Changing a nanobody against a MarR-type protein

The target is an HTH marR-type domain-containing protein from Actinomycetes.

Target sequence: MTEQDGPELTFLLGLGFQLVLGEFTARVAAAGYPDLRPVHGMVFQILHAQGTTGTELAARLGVTKQAAGQIVDDLERRGYLRREPHPAGGRRKLVVLTDAARRHLMTAGAILHELEAELGDRTGADIPTLRRELSRLVTGLSDGEPPPLRPVW

Starting nanobody, numbered sequentially along the chain: QVQLVESGGGMVQPGGSLRLSCAASGFTFSKYDMSWVRRAPGKGPEWVSSIDNGGSRTLYADSVKGRFTISRDNAKNTLYLQMNSLKPEDTALYYCAKIEGGFIAYYYDWGQGTQVTVSS

Here is the predicted structure of the unmutated complex.
Amino acid sequence: MTEQDGPELTFLLGLGFQLVLGEFTARVAAAGYPDLRPVHGMVFQILHAQGTTGTELAARLGVTKQAAGQIVDDLERRGYLRREPHPAGGRRKLVVLTDAARRHLMTAGAILHELEAELGDRTGADIPTLRRELSRLVTGLSDGEPPPLRPVW
Amino acid sequence: QVQLVESGGGMVQPGGSLRLSCAASGFTFSKYDMSWVRRAPGKGPEWVSSIDNGGSRTLYADSVKGRFTISRDNAKNTLYLQMNSLKPEDTALYYCAKIEGGFIAYYYDWGQGTQVTVSS
């Protein structure tokens, strides 16, 4: 056996993300949001500071305009998003959060904080050090500006 | 270092009132939205209320709407939660939280919490 103890780094990054995200999603569902997925949280985060056009939302998600439009239509029907007139006028609309979406982000945030706080005790890992080193990795690979996280999961 | 220190908890009978405070330091308080979160015994965290950086927009969980009032004093770097008509189900450890943007959810920093106990 090598002195490295365990699988390759790429596998560990992928599996760790999958395990943590899976548990987060289950807890969010149990808290009253069984029909929201992590991609919906990404949409809400893009919109939390201010609304965007559907075209800009698609670009930030790294998906087609058609895919972004389907997500917005679905979330609008469910009361999480609405379309408003663009402040510069014209035919384009801004996609904005409703209070329901903001409540979801707050609830999900509390759940994620608790889950991350549990990780050290549950696993024996030094989570502050891991977080710091992962930040160095991301910064180094992205020349200081990390790309948007694509919803390929 | 971000510091959030909650105070004002205690024991109170049903129907009573308490006012929680949160002293913030280590960041520009007036630039951040803030939140109260609670954890009841044996349960996961429950978001209670939030307030935007200017104090003009507030949100409440359905379980506390009409009974709790969030406010802030940006000159004193202090967040408040006025809790009226308290019920036994409000018994929890109450945390002050600084809201930041993130990936799929809010929240990055919490305080240590202040205990609220509602019992006859």

All structures and binding outcomes here are computed, not measured.

The starting nanobody is the first template, the design that changes are made on and compared with. Making I104F and Y106E in its CDR3 loop is predicted to be neutral. The larger F104 reaches target F17, L21, L149 and W153, but binder F103 loses target F17, M42 and L149, so the neighbouring rings may compete for one surface. E106 adds hydrogen bonds to target Q45, H48 and the L105 backbone. Neither change is kept.

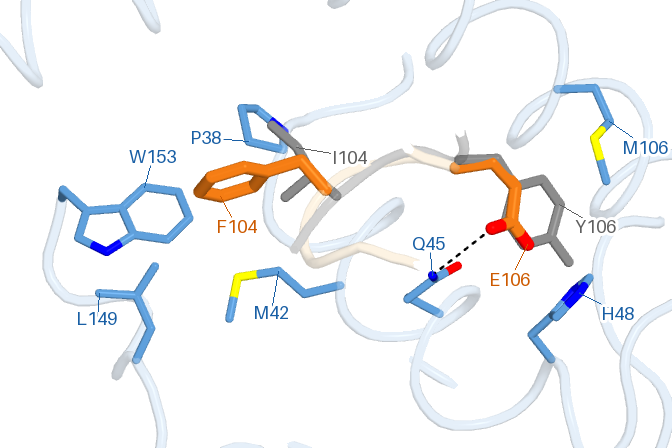
I104F and Y106E near target M42, Q45, H48 and W153, with old side chains in gray, new ones in orange and target residues in blue. Only one of the repeated predictions is pictured each time, with dashes for its possible hydrogen bonds; the discussion ignores those that don't recur across predictions.

L59E, in CDR2, is expected to reduce affinity sharply. The leucine rests against target D99 and R102, whereas the glutamate finds no lasting partner, and binder S50 loses target M106. Placing a negative charge near target D99 may compound the lost packing. The template keeps its leucine.

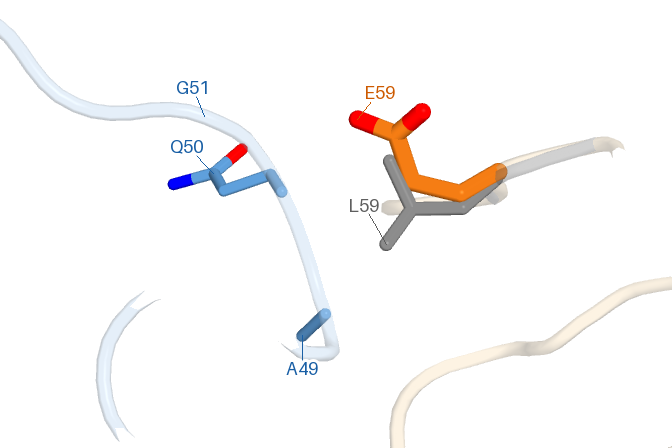
L59E, with the old binder laid onto the new pose beside target A49, Q50 and G51.

With Y106P, computed binding goes up. The tyrosine lies against target H48, L105 and M106, while the proline sits against Q45, L105 and G109. Binder L59 also gains target R103, and binder Y108 gains target H113. Proline restricts the backbone, so it may hold CDR3 in a shape that suits these helices. This design becomes the template.

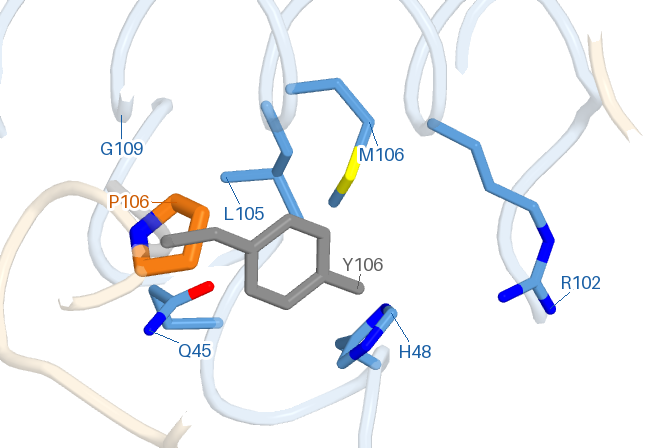
Y106P among target Q45, H48, L105, M106 and G109.

Y108L leaves computed binding about level and is not adopted. Leucine gives up the tyrosine's hydrogen bond to the target M106 backbone and its packing against target H113. It retains contact with target G109 and A110 and the backbone hydrogen bond to H113. Binder I99 and P106 pick up target M106, which may offset the losses.

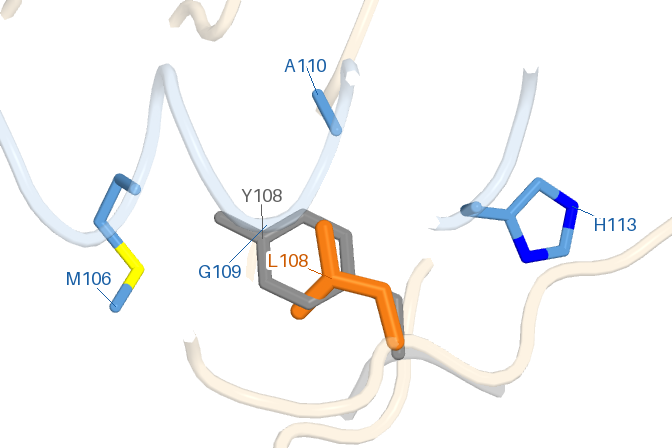
Y108L beside target M106, G109, A110 and H113.

P106R is predicted to be strongly deleterious. R106 forms hydrogen bonds to target Q45 and H48 but leaves G109, and binder P45 and L59 lose target A110 and R103, respectively. The new polar contacts apparently cannot replace the fit that proline provides, and P106 stays.

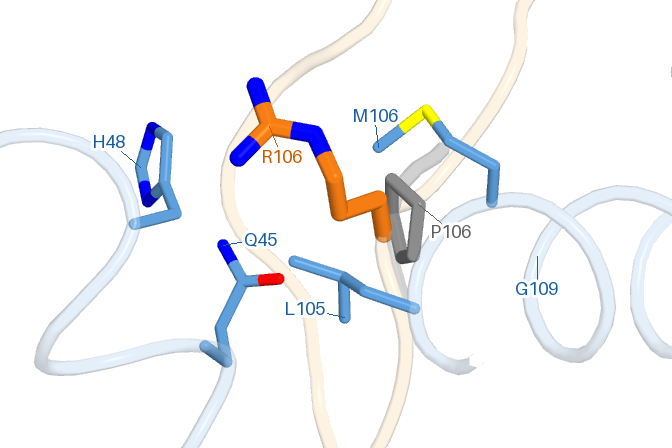
P106R near target Q45, H48, L105 and G109.

Together, G102H and F103I are expected to reduce affinity. Histidine preserves the glycine's backbone hydrogen bond to target Q45. Isoleucine still meets target M42 but falls short of L149 and W153, and binder I104 loses target P38. Thinner hydrophobic coverage is a plausible cause, though the two changes cannot be separated. Both are dropped.

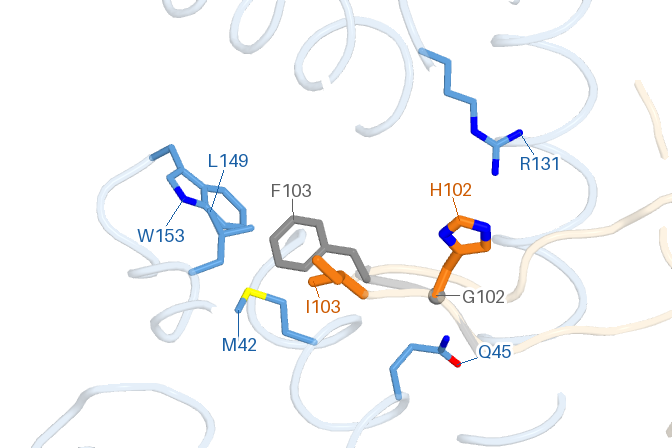
G102H and F103I with target M42, Q45, L149 and W153.

I104Y is predicted to be neutral. Tyrosine keeps the isoleucine's contacts with target F24 and P38 and adds L21, M42 and L112, but binder F103 slips off target W153. Again, a ring at 104 seems to gain ground at its neighbour's expense. The template is unchanged.

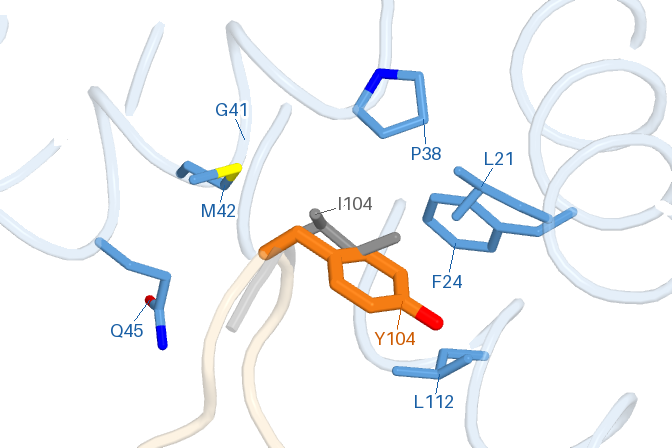
I104Y among target L21, F24, P38, M42 and L112.

When G102E is paired with I104L, computed binding goes down. Leucine holds on to target F24 and P38 and adds L21, but glutamate only grazes target Q45, without the glycine's backbone hydrogen bond. That loss may matter, although neither change is tested alone. The pair is set aside.

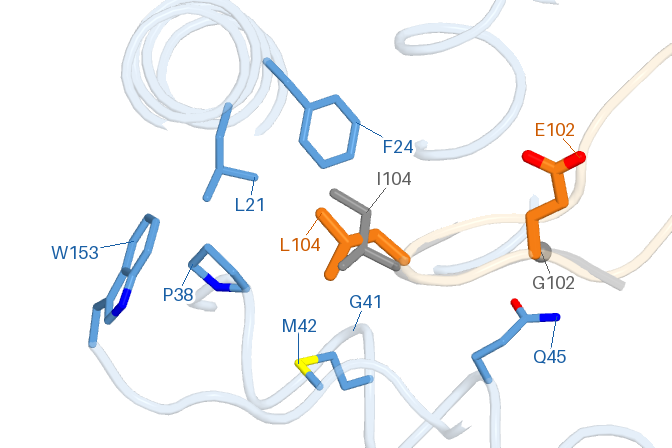
G102E and I104L near target L21, F24, P38 and Q45.

G101E is expected to enhance affinity. Glycine and glutamate both make only glancing contact with target Q45, so the contacts do not explain the gain. E101 joins P106 in the template.

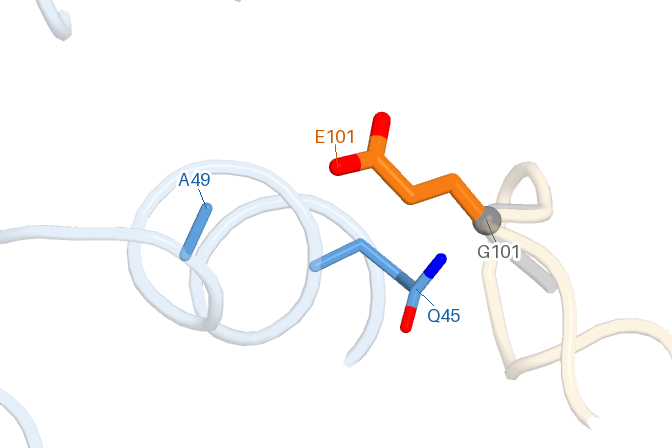
G101E beside target Q45 and A49.

At the same position, E101I is predicted to be deleterious. Isoleucine brushes target H48 as well as Q45, and binder A105 gains target F24, neither of which accounts for a loss. This position on the fringe of the interface may favor a charged side chain over a hydrophobic one. E101 remains.

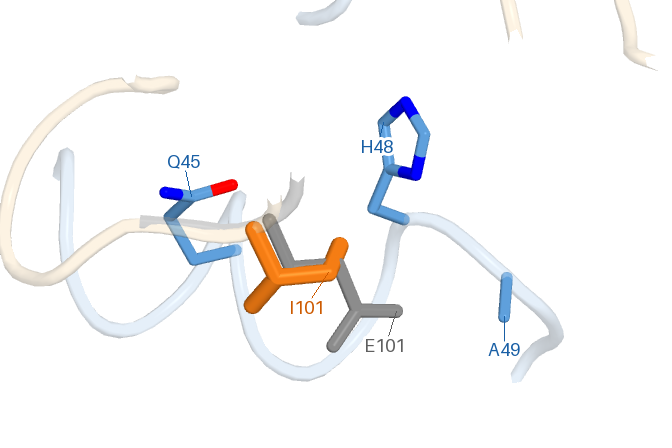
E101I beside target Q45, H48 and A49.

With P106N, computed binding goes down steeply. Asparagine forms a hydrogen bond to target Q45 and lies against L105 and M106, but like arginine it loses G109. This again suggests that proline's shape is worth more than an added hydrogen bond, and the template retains it.

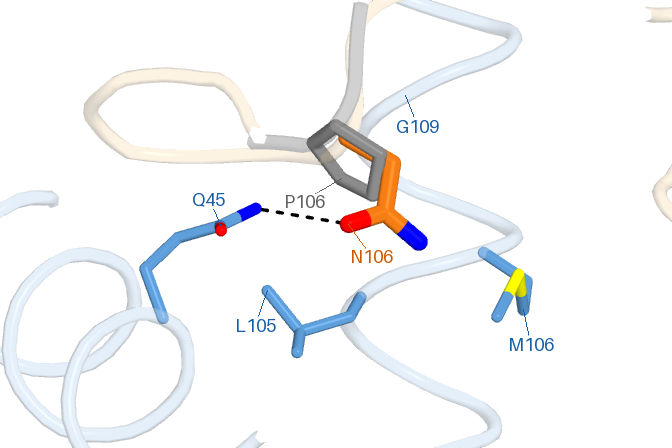
P106N among target Q45, L105, M106 and G109.

Combining S35W in CDR1 with Y108V is expected to reduce affinity greatly. Where serine hardly reaches target M106, tryptophan presses against H48, L105 and M106. Valine, however, retains only target G109 and loses the hydrogen bonds made by Y108. Binder L59 also parts from target D99 and R103. The bulky tryptophan, the short valine or both could be responsible, and neither is kept.

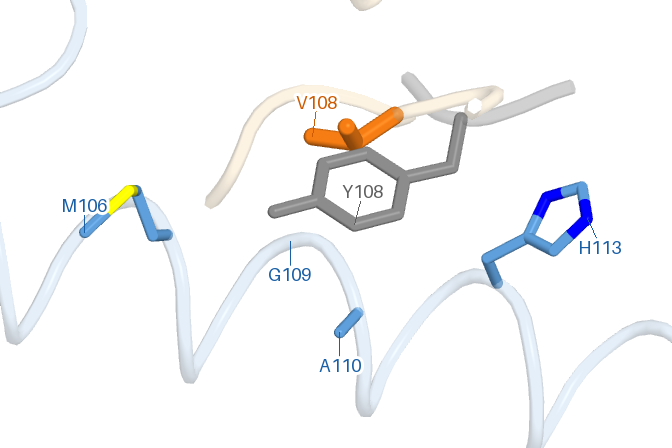
Y108V beside target M106, G109, A110 and H113.

The pair L59Y and G102H is predicted to be highly deleterious. Of the leucine's partners, target D99, R102 and R103, tyrosine keeps only R102. Histidine this time lacks the backbone hydrogen bond to target Q45. A new salt bridge between binder D62 and target R103 apparently cannot compensate, and the template stands.

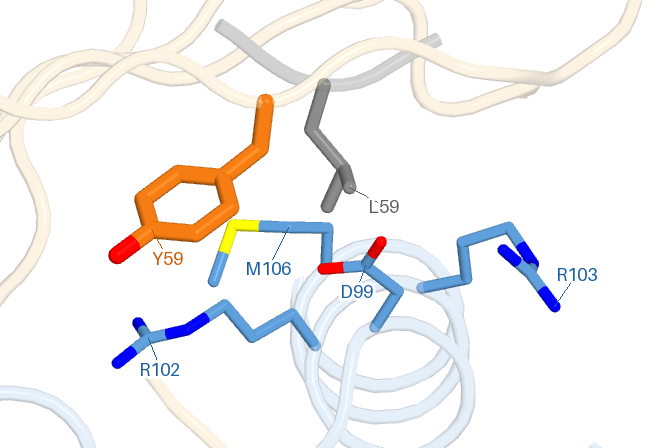
L59Y near target D99, R102, R103 and M106.

P106L with Y108S sends computed binding far down. Proline and tyrosine together cover target Q45, L105, G109, A110 and H113, while neither replacement stays in contact with the target. Binder F103 also loses target M42 and W153, and binder I104 loses target F24, suggesting that much of CDR3 is unseated. Both changes are discarded.

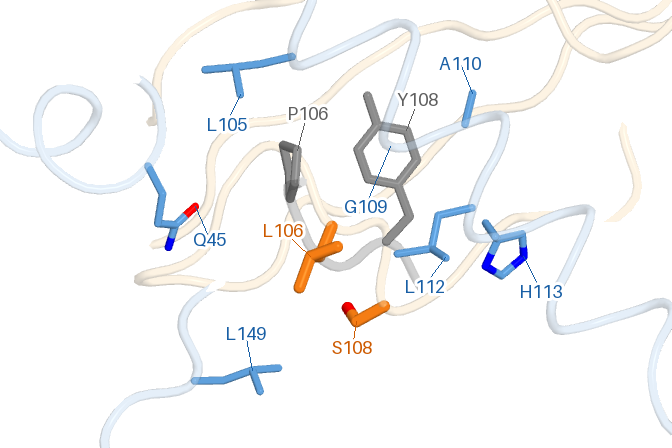
P106L and Y108S with target Q45, L105, G109, A110 and H113.

F103V with I104F is predicted to be beneficial. Valine keeps only target M42, giving up L149 and W153. F104 takes over both and also contacts target F17, L21, P38 and M42, though it leaves F24. The earlier designs with rings at both positions are neutral, so a smaller residue at 103 may let the ring at 104 settle without competition. The two changes enter the template together.

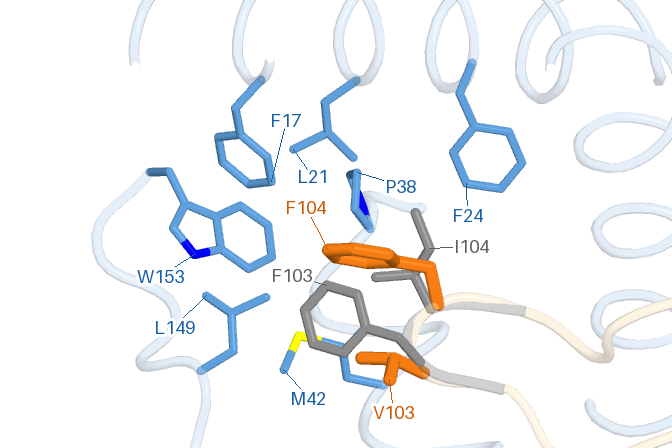
F103V and I104F among target F17, L21, P38, M42, L149 and W153.

This last design is the best overall. It carries G101E, F103V, I104F and Y106P, its interface is modelled with confidence, and it is predicted to bind far better than the starting nanobody.

Final sequence: QVQLVESGGGMVQPGGSLRLSCAASGFTFSKYDMSWVRRAPGKGPEWVSSIDNGGSRTLYADSVKGRFTISRDNAKNTLYLQMNSLKPEDTALYYCAKIEEGVFAPYYDWGQGTQVTVSS

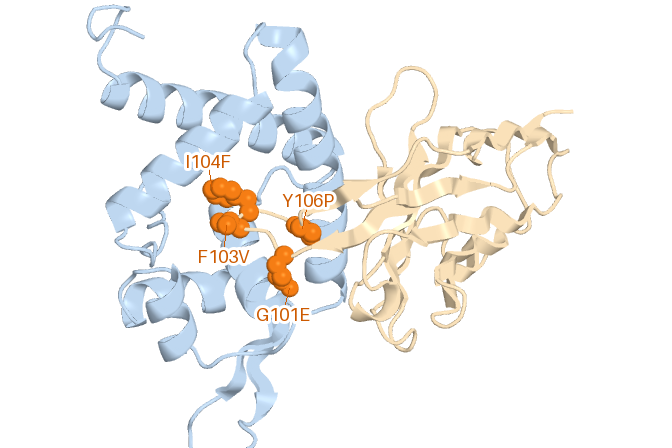
The final complex, with the target in pale blue, the binder in pale orange and side chains that differ from the start as orange spheres.

Against this target, the predictions favor a CDR3 that covers the hydrophobic surface formed by target F17, L21, P38, M42, L149 and W153, best achieved here by phenylalanine at binder position 104 beside a small valine at 103. They favor proline at 106, against target L105 and G109, and glycine at 102, with its backbone hydrogen bond to target Q45. Glutamate is preferred at 101 despite making little contact. Position 108 suits tyrosine or leucine, each large enough to span target G109 and A110.

Outside CDR3, the predictions favor leucine at binder position 59, against target D99, R102 and R103. Framework residues also carry the modelled interface, though none is varied: binder R39 forms a salt bridge with target E114, binder W47 meets target R103 and M106, and binder V37, P45 and W110 gather around target A110.

The predictions argue against glutamate at binder position 59, isoleucine at 101, and trading P106 for arginine or asparagine, even when new hydrogen bonds appear. Adjacent rings at 103 and 104 bring no computed gain. Replacing G102, putting tyrosine at 59 or shrinking 108 to valine or serine also looks unfavorable, though that evidence comes only from paired changes.